Designing a minibinder for a Perkinsus isochorismatase-like protein

The target is an isochorismatase-like domain-containing protein from Perkinsus.

Target sequence: MSFPTAASNMIRACAAKSVFMMCDMQPVFAKTIQKMPHVVETANTLLSAANILNIPGVVTEQYPEKLGHTLPELDTSHCRVFNKHAFSMMTDDVTEYLEKECRGRDQYILMGIESHICIAQTTLDILSGHPDSTVFLVTDGISSSRLLDRSTALHRLSRVGAVLTTSEGLIFDMMRTKDHANFK

Starting binder: SSSEDEEAVNLFLYVMSMLRNSDLSNEEKVELFVEIFFDDVDDDVDPELAEELLQAMIEYILTGNISALQDLIDNDPDIPELILSLMSRR

Predicted complex (target, then binder):
Amino acid sequence: MSFPTAASNMIRACAAKSVFMMCDMQPVFAKTIQKMPHVVETANTLLSAANILNIPGVVTEQYPEKLGHTLPELDTSHCRVFNKHAFSMMTDDVTEYLEKECRGRDQYILMGIESHICIAQTTLDILSGHPDSTVFLVTDGISSSRLLDRSTALHRLSRVGAVLTTSEGLIFDMMRTKDHANFK
Amino acid sequence: SSSEDEEAVNLFLYVMSMLRNSDLSNEEKVELFVEIFFDDVDDDVDPELAEELLQAMIEYILTGNISALQDLIDNDPDIPELILSLMSRR
Repeated sequence: MSFPTAASNMIRACAAKSVFMMCDMQPVFAKTIQKMPHVVETANTLLSAANILNIPGVVTEQYPEKLGHTLPELDTSHCRVFNKHAFSMMTDDVTEYLEKECRGRDQYILMGIESHICIAQTTLDILSGHPDSTVFLVTDGISSSRLLDRSTALHRLSRVGAVLTTSEGLIFDMMRTKDHANFK
Repeated sequence: SSSEDEEAVNLFLYVMSMLRNSDLSNEEKVELFVEIFFDDVDDDVDPELAEELLQAMIEYILTGNISALQDLIDNDPDIPELILSLMSRR
């Protein structure tokens, strides 16, 4: 067994290199997911930060024709929304969008549900398909219906090279890495 | 028997598993899956087939025993088609 490399753990999130990815924040799941009000609060924080910092956003909806659209309290007006029937966010449509509209962005800021299903599959697809990239998992914005599934998934993903952070830790990274002529 | 059928069955089973695994009461689980899958069921659905599927879904939610549901999915080709119909929005 080997640890993640020191280089990946030293990378600070940088708004100019980042894509924000929000997975399946839909009403059908809201009643079953642990800590969902907190996850929603984190989503609002990250959507606002992405808008302010001009970070492109990718939002997926799982089978929205049946399971509903992204929660209406989440302002996705500055994001590109994709329907998916697969569990991973890394569908052909999303991949094409990333290649065409997010060129040069190799930091993926990932949040949403479920930790051990869609988030895990997306993380593995990104790391295997883009081995020089960084995946930031925003743990206060990631959950599952069972907390054991959440904690096990985050542990697994950390061991394969994902960088675990929180929304506040991420935002302070980006404040540091952005030119701070505007104060903080 | 199409790739659409397989996608619909996979999502259906995922939703059932998520409901089963949640902290909701058994009554709330049943109310929610009925709302998700049967709230707008039309007159085209074979009522005997729908009842058979519903009973297997209830058994899984209440007991954790998926065998009746899995047997229906595996052995009755009308069941994947019914599931696709239930997953399709009208």

Every structure and effect described here is computed, and none has been confirmed by experiment.

Problem: Trial 1 makes Y14R/N21Y/L24E, in the binder's first helix and the following loop. How does this compare with the starting design, the first incumbent?

Solution: The swaps are expected to reduce affinity and are dropped. Originally, Y14 lies against target F29, F87, E114 and I117 and hydrogen-bonds to E114, N21 rests on target R146, and L24 grazes target K31 and T32. The variant cannot be placed reliably, so its contacts are unknown. Arginine may be too polar for the largely hydrophobic patch around position 14.

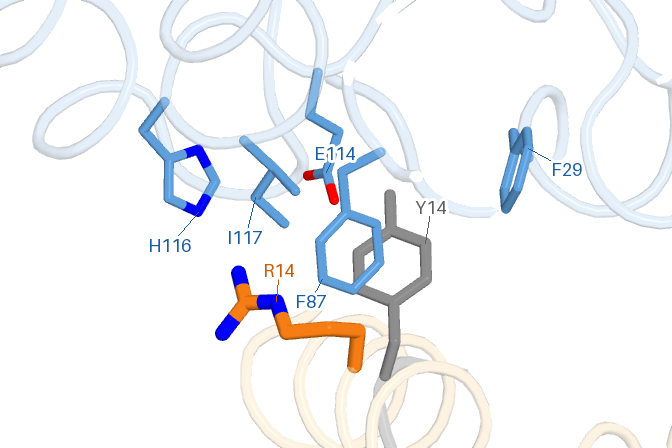
Y14R near target F29, F87, E114 and I117, with the old side chain gray, the new one orange and target residues blue. The close-ups each come from a single predicted structure, whose polar contacts are dashed; a bond that most other predictions lack is treated as absent in the text.

Problem: Trial 2 makes L11V/Y14M in helix 1 and I36T in helix 2. What is the effect?

Solution: This is a large predicted gain, and the variant becomes the incumbent. V11 keeps leucine's contacts with target Q62 and Y63 but gives up L67. M14 stays on target F29, F87 and I117, without tyrosine's bond to E114. T36 retains the backbone hydrogen bond to target K66 but loses isoleucine's packing on V28 and K66. Binder E7, N10 and M18 now reach target H85, F87 and I33, respectively. Slimmer side chains may let helix 1 settle better, though no swap can be credited alone.

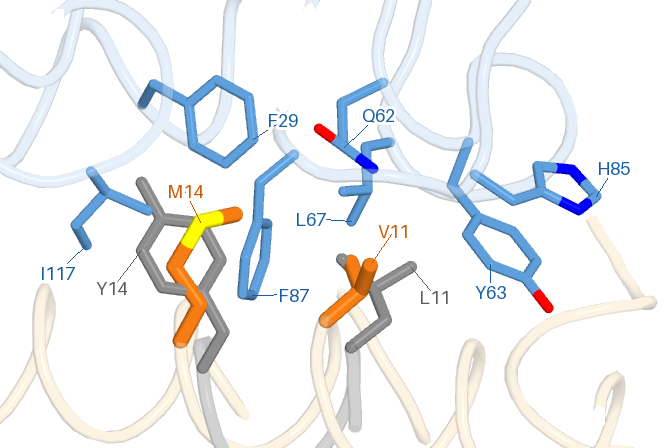
Y14M and L11V among target F29, Q62, Y63, L67, F87 and I117.

Problem: Trial 3 puts S22P/D23N in the loop after helix 1 and L86P in helix 5. How does the design fare?

Solution: The combination is predicted to impair binding severely and is discarded. In the incumbent, S22 sits against target T32, D23 hydrogen-bonds to target Q34, and the L86 backbone bonds to target K66. No dependable arrangement emerges for the variant. Proline restricts the backbone and cannot donate a hydrogen bond, so it could distort either the loop or the helix.

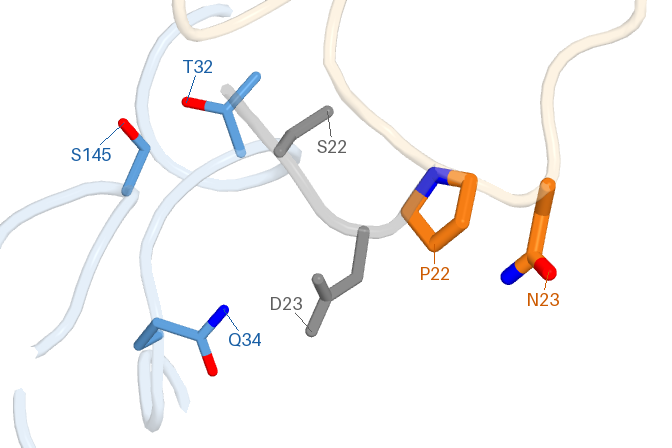
S22P and D23N, overlaid on the incumbent's pose, near target T32, Q34 and S145.

Problem: Trial 4 makes E4A/A8T in helix 1 and R89S in the binder's tail. What follows?

Solution: Predicted affinity is essentially unchanged, so the incumbent stays. Position 4 loses its faint contact with target Y63, while T8 packs against that ring more fully than alanine does. S89 hydrogen-bonds to target K66, which arginine only brushes, and binder E7 picks up target A86. Extra contacts evidently need not add up to a benefit.

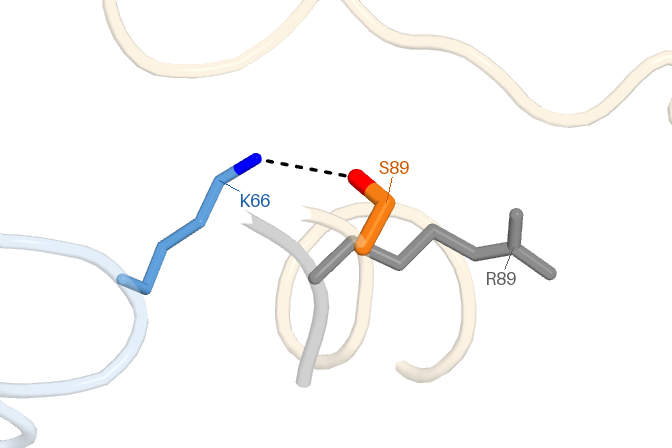
R89S beside target K66.

Problem: Trial 5 places two methionines in helix 1, N10M/V11M. What do they do?

Solution: They are predicted to diminish binding and are not kept. M11 adds target F87 to valine's contacts with Q62 and Y63, but M10 largely loses asparagine's packing on F87, and binder E7 leaves target H85. A longer side chain at 11 may hold this end of the helix away from the target.

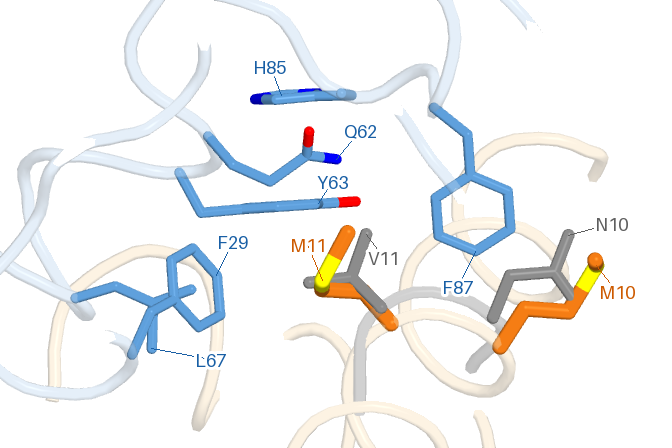
V11M and N10M near target Q62, Y63, H85 and F87.

Problem: Trial 6 combines E7P in helix 1 with M87R in helix 5. What is the result?

Solution: The result is a large predicted loss, and the incumbent stands. P7 loses glutamate's contact with target H85. R87 hydrogen-bonds to target Y63, replacing methionine's packing on Y63 and K66. Helix 1 appears to shift: binder N10, V11 and M14 lose target F87, Q62 and F29, respectively, and the binder's V9 backbone bonds to target Y63 and H85. Binder E6 also approaches the like-charged target D125. Either swap could be responsible.

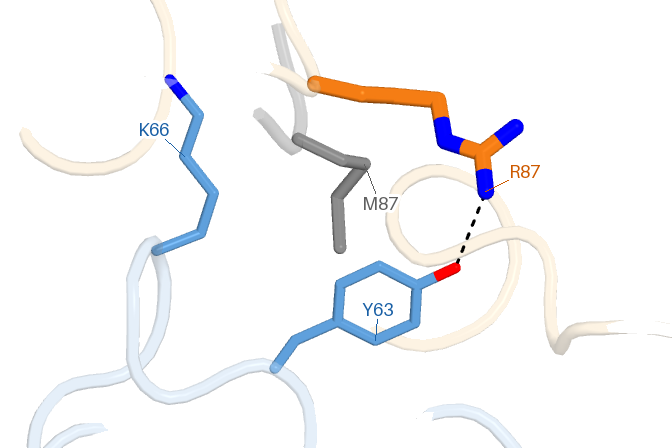
M87R beside target Y63 and K66.

Problem: Trial 7 changes neighbors in helix 5 with L86I/M87A. How does this compare?

Solution: The pair is expected to reduce affinity sharply and is set aside. I86 preserves the backbone bond to target K66. A87 still touches target Y63 but no longer reaches K66, and binder M18 loses target I33. Alanine may be too short to fill methionine's space, although the branched isoleucine could also strain the helix.

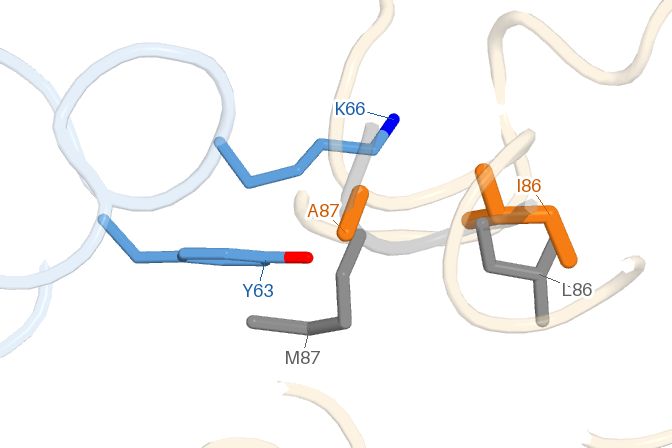
M87A and L86I with target Y63 and K66.

Problem: Trial 8 pairs S22T, in the loop after helix 1, with M87K in helix 5. What happens?

Solution: Another large predicted loss leaves the incumbent in place. S22 normally packs against target T32, and M87 against target Y63 and K66, but the variant's position is too uncertain to assign contacts. Arginine, alanine and lysine at 87 all accompany large losses, which suggests a need for a long, uncharged side chain. Each comes with a second swap, however.

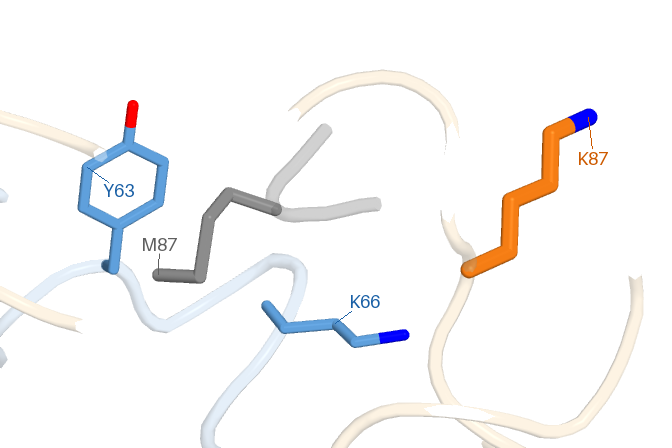
M87K, overlaid on the incumbent's pose, near target Y63 and K66.

Problem: Trial 9 introduces aromatic rings into helix 1 with V11W/M14F. What is their effect?

Solution: They are predicted to impair binding greatly, and neither is retained. W11 extends beyond valine's partners, target Q62 and Y63, to F29, A86, F87 and C118, and hydrogen-bonds to the target's H85 backbone. F14 adds target E114 to methionine's contacts. Meanwhile, binder E7, N10 and M18 lose the very contacts gained in trial 2. The bulky rings probably keep the rest of the helix from seating.

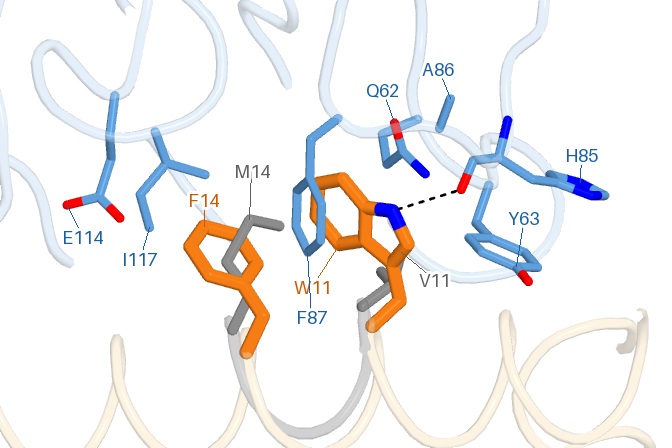
V11W and M14F among target Q62, Y63, H85, F87, E114 and I117.

Problem: Trial 10 makes L19I in helix 1 and R89H in the tail. How does the design respond?

Solution: These swaps are expected to enhance affinity, and both enter the incumbent. I19, like leucine, only skims target T32. H89 forms a backbone hydrogen bond to target K66, whereas arginine merely brushes E65 and K66, and binder T36 now packs on target V28. Removing a positive charge near K66 might help, but R89S does so in trial 4 without a net gain, so the cause remains uncertain.

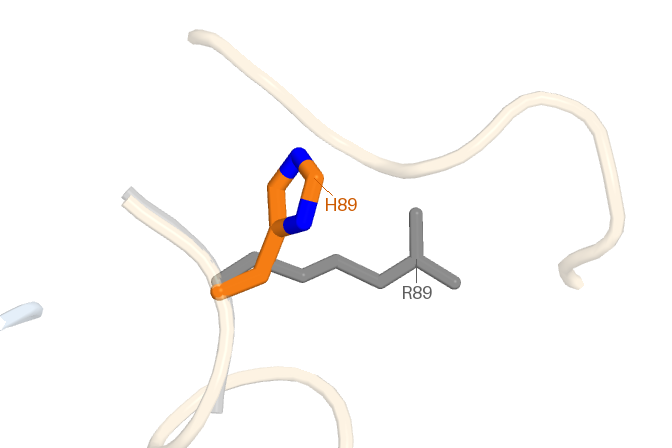
R89H, with no target residue near enough to be drawn.

Problem: Trial 11 makes N10K/V11Y in helix 1 and R90E at the binder's C-terminus. What comes of it?

Solution: The set is predicted to diminish binding substantially and is dropped. K10 keeps asparagine's contact with target F87, and Y11 adds F87 to valine's Q62 and Y63. E90 largely loses arginine's packing on target E65, perhaps through charge repulsion. Binder M18 gains target T32, but binder E7 and T36 lose target H85 and V28. The H85 contact is absent with leucine, methionine, tryptophan and tyrosine at 11, suggesting limited room there.

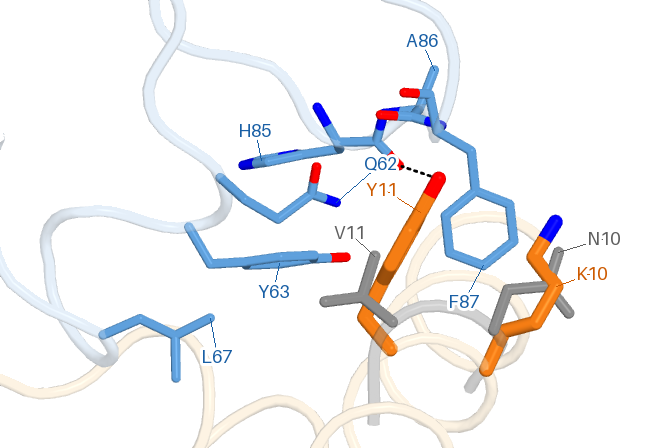
V11Y and N10K near target Q62, Y63, H85 and F87.

Problem: Trial 12 makes M18L in helix 1, E35D in helix 2 and H89Y in the tail. How does it fare?

Solution: It yields a predicted loss, so the incumbent remains. L18 adds target T32 to methionine's contacts with F29, I33 and E114. The shorter D35 loses glutamate's salt bridge to target K31, Y89 loses the backbone bond to target K66, and binder T36 slips off target V28. These losses may outweigh the added packing.

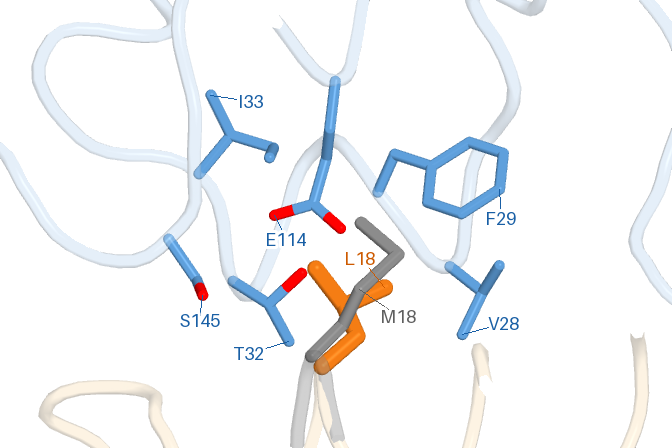
M18L among target F29, T32, I33 and E114.

Problem: Trial 13 combines M18S in helix 1 with L54K in helix 3. What is the outcome?

Solution: The pair is predicted to boost binding and is carried forward. S18 trades methionine's packing on target F29, I33 and E114 for a hydrogen bond to target T32, while binder T36 loses target V28. Position 54 has no lasting target contact with either side chain. A small hydroxyl-bearing residue may suit the neighboring threonine, though an indirect effect of K54 cannot be excluded.

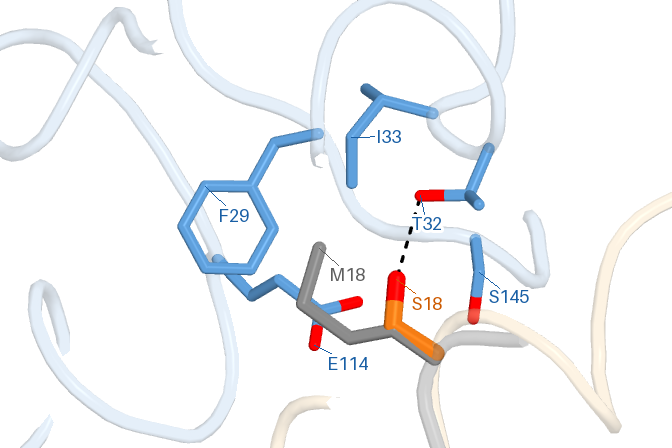
M18S near target F29, T32, I33 and E114.

Problem: Trial 14 makes L24V, in the loop after helix 1, and E35W in helix 2. What changes?

Solution: The swaps are predicted to impair binding and are not adopted. Leucine at 24 lightly touches target K31 and T32, while valine grazes only K31. W35 loses glutamate's now marginal contact with K31, and binder F37 loses its packing on target K66. As in trial 12, replacing E35 accompanies a loss, so its charge and reach may both be useful.

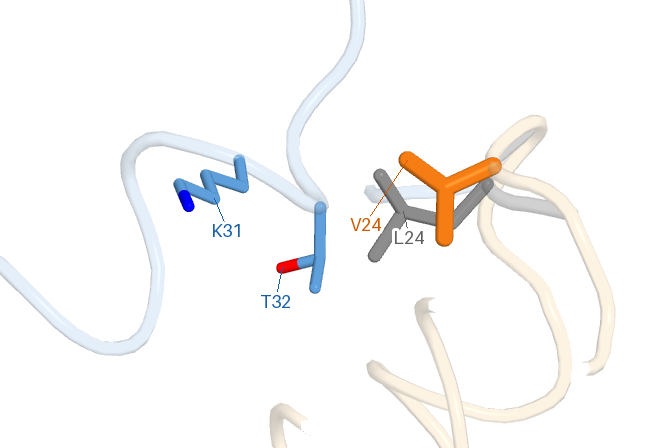
L24V beside target K31 and T32.

Problem: Trial 15 makes S1G at the binder's N-terminus and S17T in helix 1. What is the effect?

Solution: Predicted binding stays about level, and the incumbent is kept. Position 1 has no stable target contact before or after, and T17 loses only serine's glancing contact with target S145. Both positions appear peripheral.

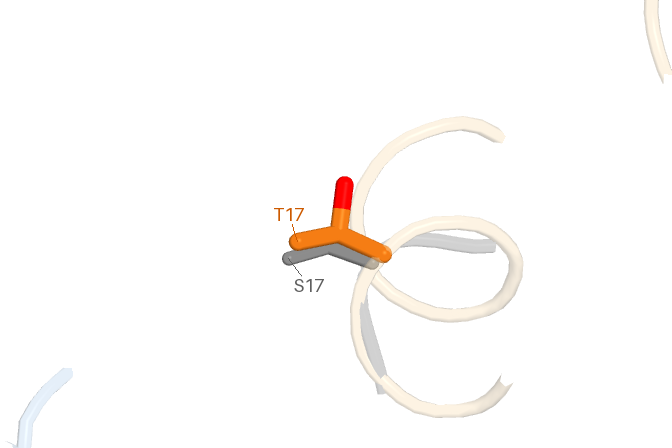
S17T, with no target residue near enough to be drawn.

The best design comes from trial 13 and carries L11V/Y14M/M18S/L19I/I36T/L54K/R89H. It shows a large predicted gain over the start, with a confidently modelled interface.

Final binder: SSSEDEEAVNVFLMVMSSIRNSDLSNEEKVELFVETFFDDVDDDVDPELAEELKQAMIEYILTGNISALQDLIDNDPDIPELILSLMSHR

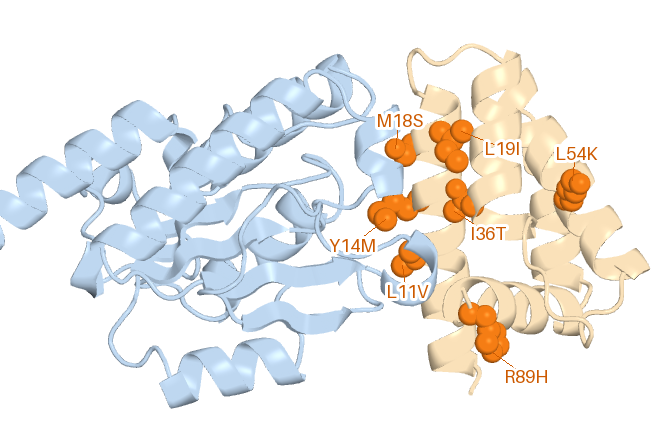
The final complex, with the target pale blue, the binder pale orange and the side chains that differ from the start as orange spheres.

The predictions favor a first helix with modestly sized side chains. That means a compact valine at 11 against target Q62 and Y63, a flexible methionine at 14 against target F29, F87 and I117, and a small hydrogen-bonding serine at 18 beside target T32. Binder V15 covers target F29 and L67, while binder E7, N10, N21, S22 and D23 meet target H85, F87, R146, T32 and Q34, respectively.

The predictions also favor surrounding target K66 with backbone hydrogen bonds from binder T36, L86 and H89 and packing from F37, while keeping the long, nonpolar M87 against target Y63. They disfavor designs with bulk at 11, rings or arginine at 14, a charged or tiny residue at 87, a replacement for E35, or prolines in the contacting segments. Since every trial combines swaps, these preferences for individual positions remain inferences.